Edits to a minibinder against bacterial TadA

The starting design was a 66-residue minibinder that laid two helices against TadA, the bacterial tRNA(Arg) A34 adenosine deaminase. All structures and binding outcomes here were computed, not measured.

Target: MIQDITIPLPPWLKTLTPPSAFSNDTSKMEFAIFLAKKNIEEKTGGPFGAAIFSSKTNKLLAYGVNLVTYANISILHAEIVTFILAQKKLKSYTLNFDNEEFELFSSSEPCAMCLGACLWSGVKKVVYGAPAKYAREIGFDEGPVFPESWQYLQQKGIQLKTNVLADKARKVLLEYKNKQGIIYNG

Starting design: QPASGEPLTQEDALALQERILAQIAEVGEDDDDDEELDRLEDAFFAFFENPGSVGFDENGNAYIKQ

This is the structural model for those sequences.
């Protein structure tokens, strides 16, 4: 019998009580980086965290972490988990609303899969911390991510802001490598 | 128990974030004060887990409540 798909979430993620609103882009990125670091500390996946906020109210809609090894599902990157949680919460296949604007914060530059997911997500802004070279530096394959791919998203009206707290985000990546974390390239 | 009292208002939570960020920025201008920066970042992480877990001492510096 075919059943509904469920994605296991670690208990620590379900029990967080984060603030409901965030004051600026620095605060929002600190939260994404916190999620990445917490995921390493709890040993529930890779060094990647993401969150979605309302651009108009700065309220936190959803947040997630890399669950590839925790759930045994190769596509469960932090951004994908976060999009799933946001869209399930809103019961909508899109985050594109007339009276709301949503933005994605990711502790690291989205890989090729997650960049593609941003295009159909309906978010109006993508902000990332560590550029892809730092994930590659520790052994992760980010796939074919080109400037032209980002330019396409920007032409579709998605704002891009890069390197927010990049050094702090890189430190989390280096911590994962130093703890001999699993590198899952498919 | 994740919260230790009444939930912070949105306004209060935003004010605490800005105070912690300002302290981190002030310390970050001094390259030799990594221990203080680490302490403030730990307080900010505790805030993300539970906003009620952070207080401010008599000098106005953020700290994790016991």
């Amino acid at each position: 019998m075919i059943q509904d798909i469920t994605i296991p979430l670690p208990p620590w993620l379900k029990t967080l009580t984060p603030p409901s609103a965030f004051s600026n882009d620095t605060s929002k990125m600190e939260f994404a980086i916190f999620l990445a670091k917490k995921n390493i500390e709890e040993k529930t996946g890779g060094p990647f965290g993401a969150a979605i906020f309302s651009s108009k109210t700065n309220k936190l809609l959803a947040y997630g972490v890399n669950l590839v090894t925790y759930a045994n599902i190769s596509i469960l990157h932090a951004e994908i988990v976060t999009f799933i949680l946001a869209q399930k919460k809103l019961k909508s296949y899109t985050l594109n609303f007339d009276n709301e604007e949503f933005e994605l914060f990711s502790s690291s530059e989205p890989c090729a899969m997650c960049l593609g997911a941003c295009l159909w997500s309906g978010v109006k802004k993508v902000v990332y911390g560590a550029p892809a070279k730092y994930a590659r530096e520790i052994g992760f394959d980010e796939g074919p991510v080109f400037p032209e791919s980002w330019q396409y998203l920007q032409q579709k009206g998605i704002q891009l802001k890069t390197n927010v707290l990049a050094d702090k985000a890189r430190k989390v990546l280096l911590e994962y490598k130093n703890k001999q974390g699993i590198i899952y390239n498919g | 128990q994740p919260a230790s009292g009444e939930p912070l208002t949105q306004e209060d939570a935003l004010a605490l974030q800005e105070r912690i960020l300002a302290q981190i920025a002030e310390v970050g201008e001094d390259d030799d004060d990594d221990e203080e920066l680490d302490r403030l970042e730990d307080a900010f992480f505790a805030f993300f887990e539970n906003p009620g877990s952070v207080g401010f001492d008599e000098n106005g510096n953020a700290y994790i409540k016991q």

The binder's first helix followed a target loop around Ala21, Phe22 and Ser23. Its second helix covered target Pro19 and a helical face bearing Glu30, Phe31, Phe34 and Lys38. Each step edited the baseline, the best design up to that point.

1. A13F enlarged a first-helix alanine that only grazed target Pro19. Against the target, this form was predicted to perform far worse than the baseline. No reliable binding arrangement emerged, perhaps because the ring had no room beside the loop.

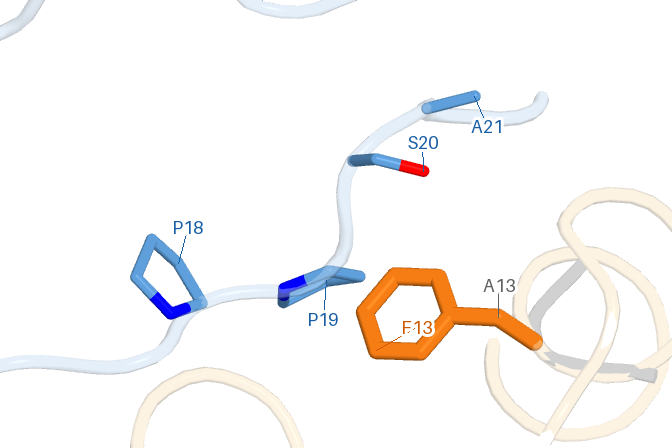
A13F overlaid on the earlier pose near target Pro19 and Ala21, with the old side chain gray, the new one orange and target residues blue. Each close-up shows one of several predicted models, with close polar atoms joined by dashes; only those that persist from model to model count as bonds in the text.

2. Q17N shortened a first-helix glutamine that leaned on target Phe22 and hydrogen-bonded to Ser27 and the backbone of Ala21 and Ser23. The result was a much looser predicted binder, with no trustworthy pose. Asparagine keeps the amide but, one carbon shorter, probably could not reach those partners.

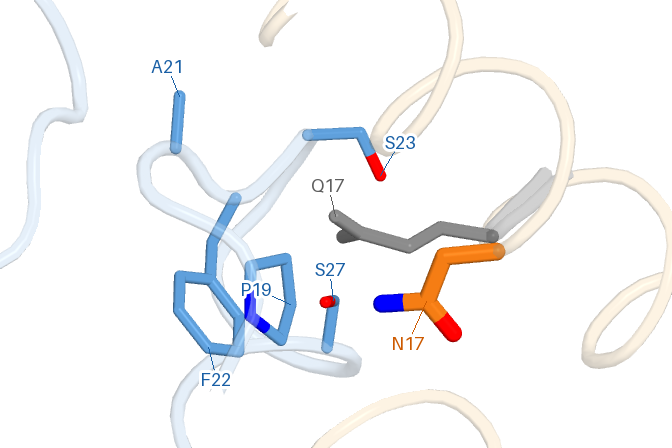
Q17N overlaid on the earlier pose, with target Ala21, Phe22, Ser23 and Ser27.

3. Q17F/F45Q replaced that same glutamine along with a second-helix phenylalanine resting against target Phe34 and Lys37. The short version: likely much worse binding. The complex could not be modelled with confidence. Lost hydrogen bonding, lost hydrophobic surface or both could have been responsible.

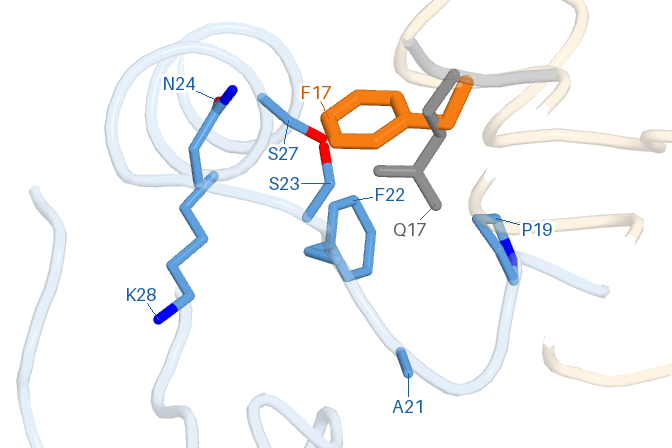
Q17F overlaid on the earlier pose, with target Ala21, Phe22, Ser23 and Ser27.

4. F48G removed a second-helix ring nestled among target Pro19, Phe22, Glu30, Phe31 and Phe34. This form was predicted to perform far worse, and its placement was uncertain. Glycine presumably left the largely hydrophobic pocket empty, and may also have weakened the helix.

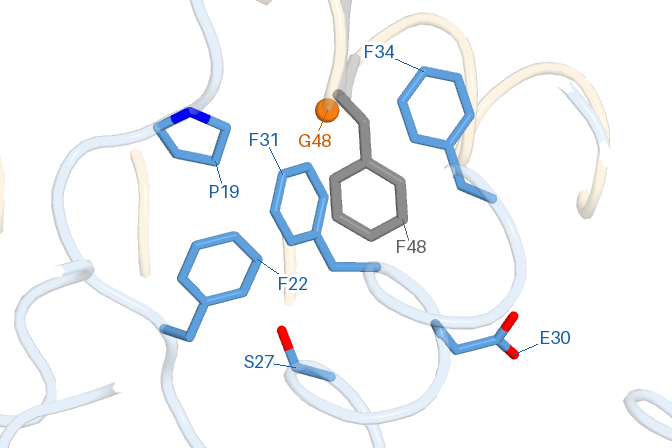
F48G overlaid on the earlier pose, with target Pro19, Phe22, Phe31 and Phe34.

5. L14W changed a first-helix leucine lying along target Ala21, Phe22 and Ser23. The resulting binder was expected to be far looser than the baseline. It found no convincing pose, which suggested that the indole was too bulky for this stretch of loop.

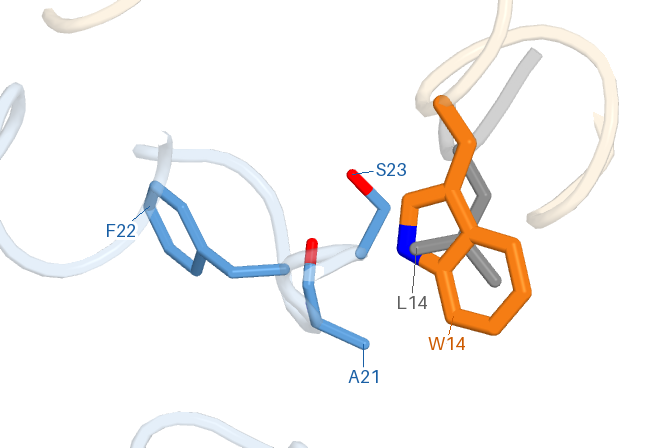
L14W beside target Ala21, Phe22 and Ser23.

6. Q10D/E49F altered both helices. Binder Gln10 had touched target Ala21, while binder Glu49 had contacted Leu16 and Phe34, hydrogen-bonded to Thr17 and formed a salt bridge with Lys38. In short, binding was likely unchanged. Asp10 kept Ala21 and paired with target Lys59. Phe49 lost the salt bridge and Phe34, but still touched Leu16 and Lys38 and held Thr17 through its backbone. A gain at one site may have offset a loss at the other.

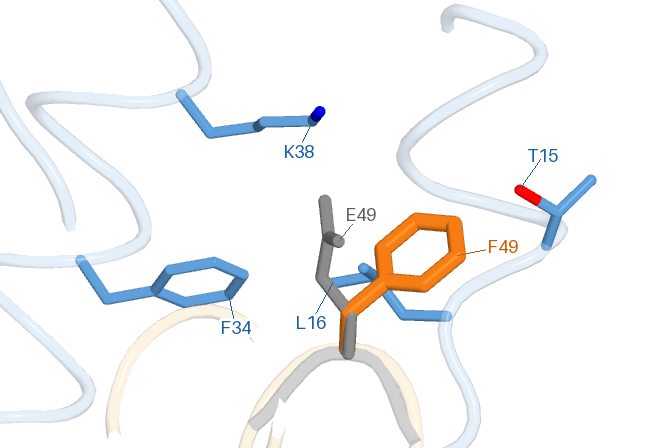
E49F with target Leu16, Phe34 and Lys38.

7. P2S changed a proline in the binder's N-terminal loop that had no lasting target contact. This form was predicted to perform on a par with the baseline. Serine made no stable contact either, as expected away from the interface.

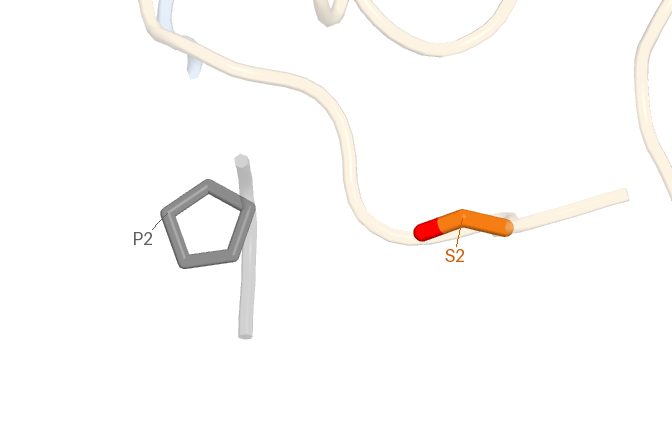
P2S with the old binder overlaid on the new pose and no target residue close enough to draw.

8. E49R reversed the charge of the binder glutamate paired with target Lys38. It gave a far looser predicted binder, with no dependable pose. Since phenylalanine had been tolerated here, albeit alongside Q10D, repulsion from Lys38 seemed a likelier cause than loss of the salt bridge alone.

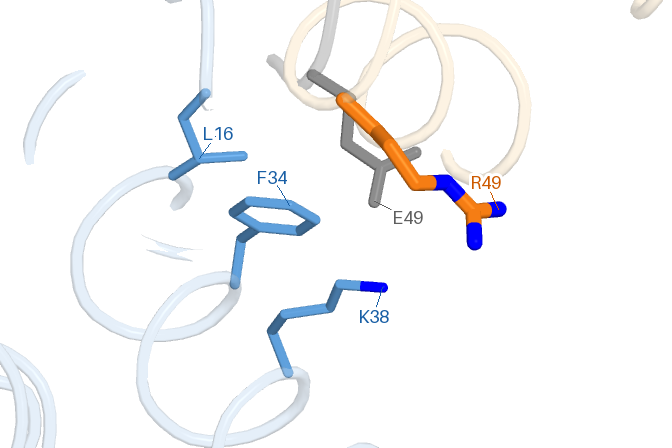
E49R with target Leu16, Phe34 and Lys38.

9. Q10E put a charge on the binder glutamine touching target Ala21. The verdict was likely better binding, and this became the baseline. Glu10 kept that contact without forming a salt bridge, while binder Glu41 came close to the like-charged target Glu30. Neither explained the gain, though longer-range attraction to target Lys59 might have.

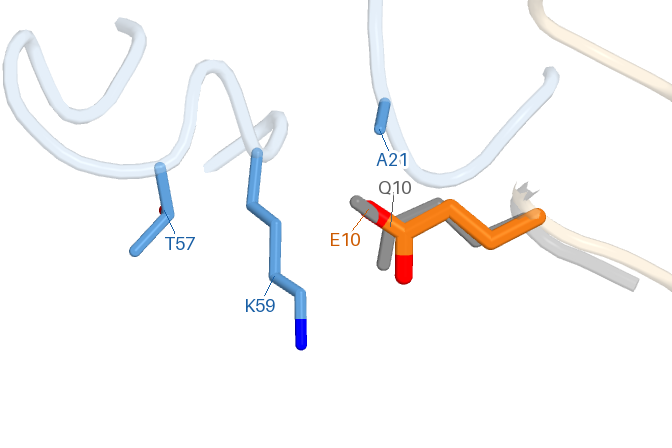
Q10E with target Ala21, Thr57 and Lys59.

10. L14Y returned to the binder leucine along target Ala21, Phe22 and Ser23. This form was predicted to perform worse than the baseline. Tyrosine kept those contacts and hydrogen-bonded to the backbone of target Thr57. Elsewhere, binder Glu18 gained a hydrogen bond to target Ser23, and binder Leu21 left target Thr26. Together with the tryptophan result, this suggested that large rings fitted poorly here, even with added hydrogen bonds.

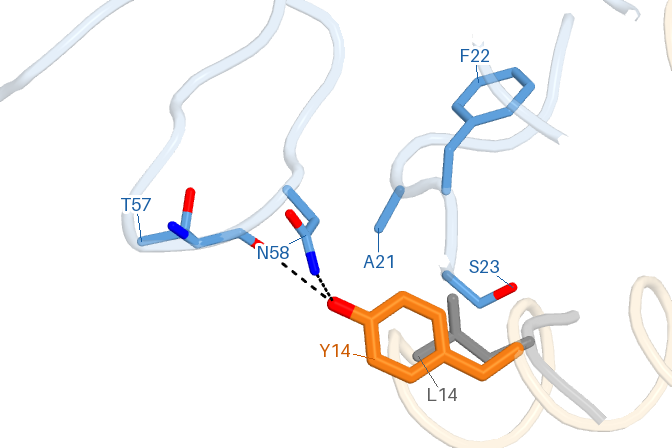
L14Y with target Ala21, Phe22, Ser23 and Thr57.

11. E18D/G28E changed two first-helix residues: Glu18, which lay against target Ser23, and Gly28, which had no consistent target contact. The result was a tighter predicted binder, and both edits were kept. Asp18 hydrogen-bonded to Ser23, while Glu28 made no persistent contact in this model. The hydrogen bond could have helped, as could replacing a glycine in a helix, but the two effects were not separated.

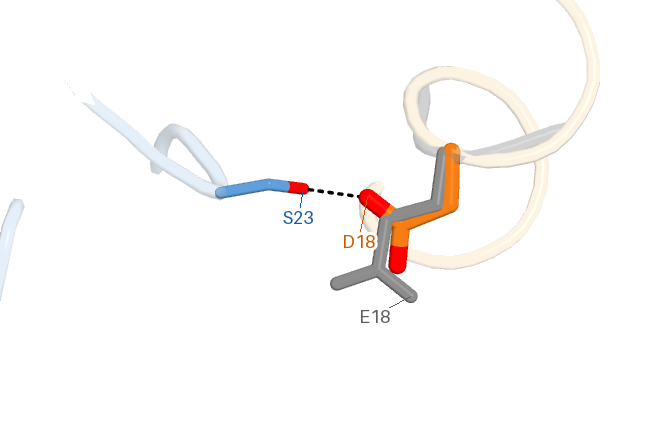
E18D beside target Ser23.

12. F48M exchanged the binder's ring in the pocket around target Phe22, Phe31 and Phe34 for a flexible hydrophobic chain. In brief, binding was likely worse. Methionine retained those partners and Pro19 but lost Glu30. Binder Gln17 settled against target Ser27, and binder Leu21 left target Thr26. Methionine apparently filled the pocket better than glycine, but less well than a flat aromatic ring.

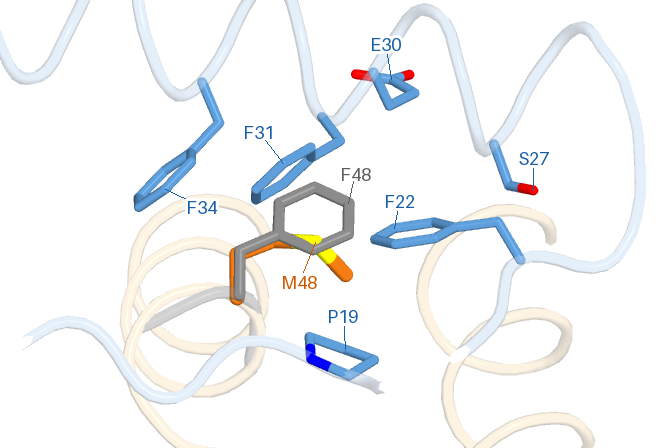
F48M among target Pro19, Phe22, Glu30, Phe31 and Phe34.

13. Q17R/F48H replaced both the binder glutamine bonded to the target loop and the ring in the neighbouring pocket. This form was predicted to perform far worse, and could not be placed reliably. Arginine may have been too long for its site and histidine too polar for the pocket; either might have sufficed.

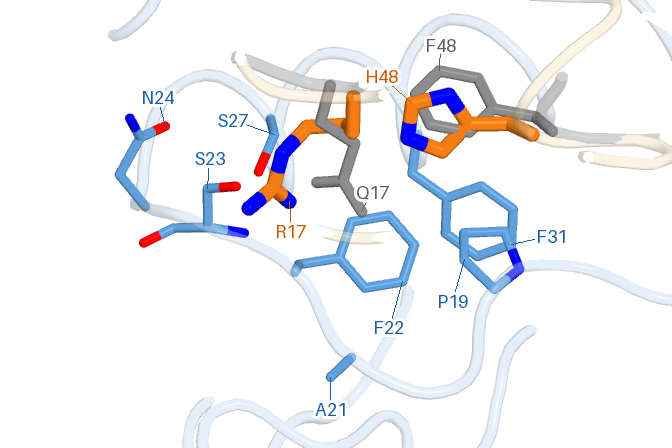
F48H and Q17R overlaid on the earlier pose, with target Pro19, Phe22, Ser23, Ser27 and Phe31.

14. F56V shrank a residue in the binder's first strand that had no sustained target contact. The resulting binder was expected to be tighter, and became the baseline. Valine also stayed clear of the target, and binder Leu21 lost target Thr26, so the contacts did not explain the gain. Valine's preference for strands may have helped the binder's own fold.

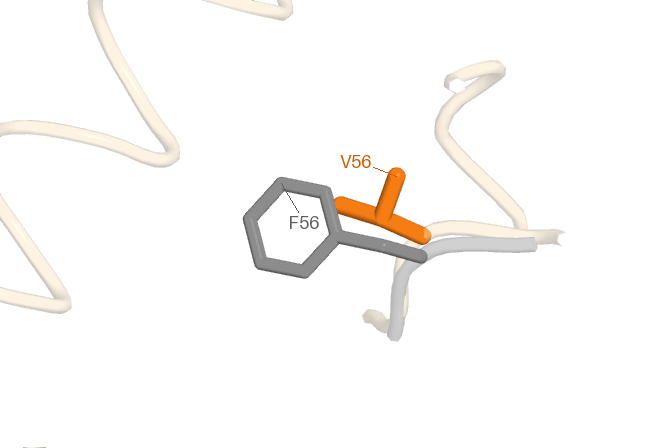
F56V, with no target residue close enough to draw.

15. F44L trimmed a second-helix phenylalanine lying against target Glu30. The outcome was likely better binding, and the edit was carried forward. Leucine kept that contact, and binder Leu21 now reached Glu30 too. The smaller side chain may have let the two helices settle more snugly around it.

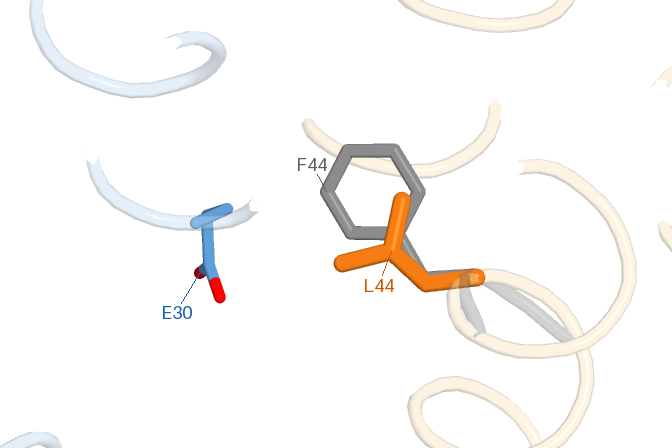
F44L beside target Glu30.

16. E10D shortened the binder glutamate touching target Ala21. This form was predicted to perform about as well as the baseline, which stayed in place. Aspartate traded that contact for a hydrogen bond to target Ser20, suggesting that charge mattered more than length here.

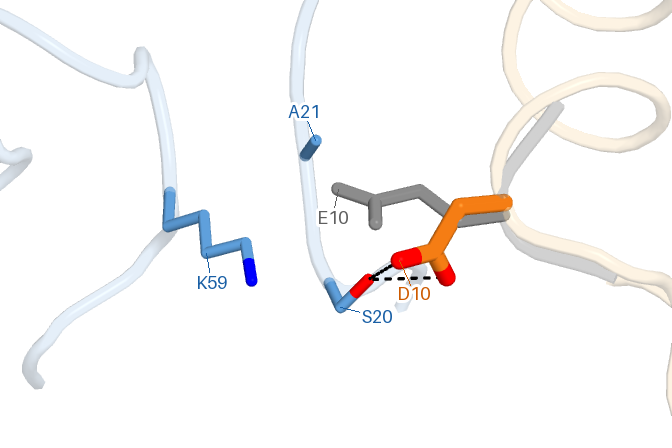
E10D with target Ser20, Ala21 and Lys59.

17. E28N neutralized binder Glu28, which in the current baseline formed a salt bridge with target Lys168. The variant was predicted to bind about as tightly, and was not kept. Asparagine made no regular target contact, and binder Glu41 lay close to target Glu30. The lost salt bridge had apparently contributed little.

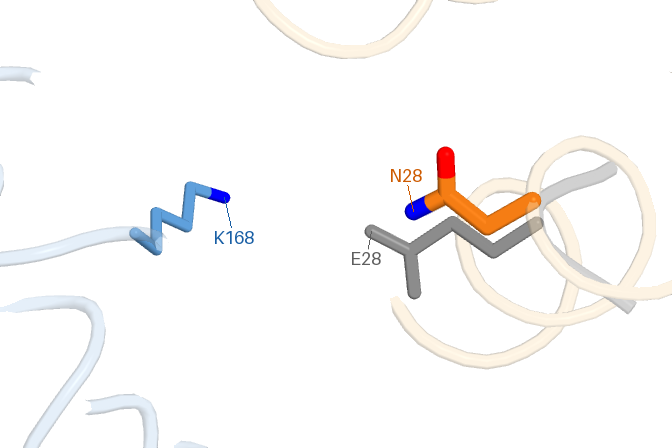
E28N near target Lys168.

18. E41Q neutralized the second-helix glutamate that also paired with target Lys168. The short version: likely no change, so the baseline stood. Glutamine hydrogen-bonded to both Lys168 and target Glu30, plausibly making up for the lost ion pair.

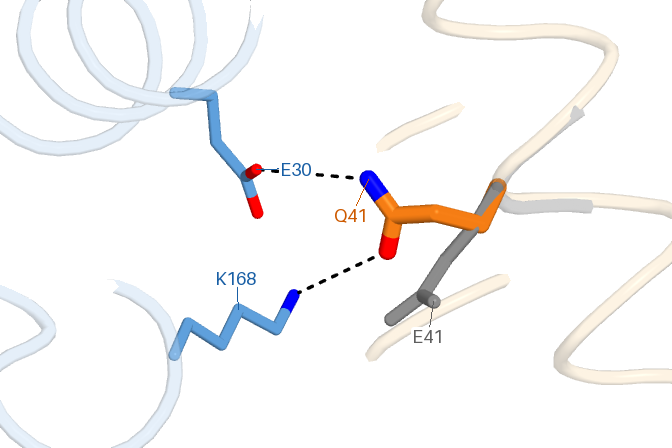
E41Q with target Glu30 and Lys168.

The best design was the one from step 15, carrying Q10E/E18D/G28E/F44L/F56V. It was predicted to bind far better than the start, with a confidently modelled interface.

Final design: QPASGEPLTEEDALALQDRILAQIAEVEEDDDDDEELDRLEDALFAFFENPGSVGVDENGNAYIKQ

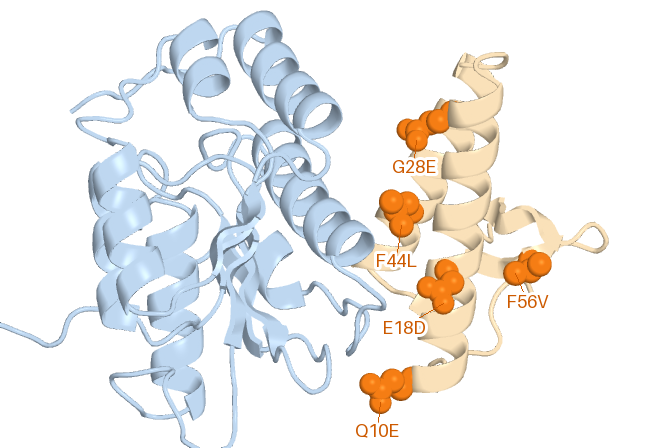
The final complex, with the target pale blue, the binder pale orange and side chains that differ from the start as orange spheres.

For this target, the predictions favored a binder anchored by Phe48 in the hydrophobic pocket and by Gln17, whose amide reached the target's loop backbone and Ser27. Along that loop they favored a small residue at binder position 13, leucine at 14 and an acid at 10. Leucine was preferred to phenylalanine at 44, as was valine at 56, away from the interface. Glu49 suited target Lys38 and Thr17. Asp18 and Glu28 helped as a pair, though the charge at either 28 or 41 could be removed singly with little predicted effect. Binder Leu21, Phe45, Phe47 and Pro51 completed the contact surface but were never tested alone. The predictions disfavored large rings at 13 or 14, a shorter amide at 17, a smaller or more flexible side chain at 48, and a positive charge at 49.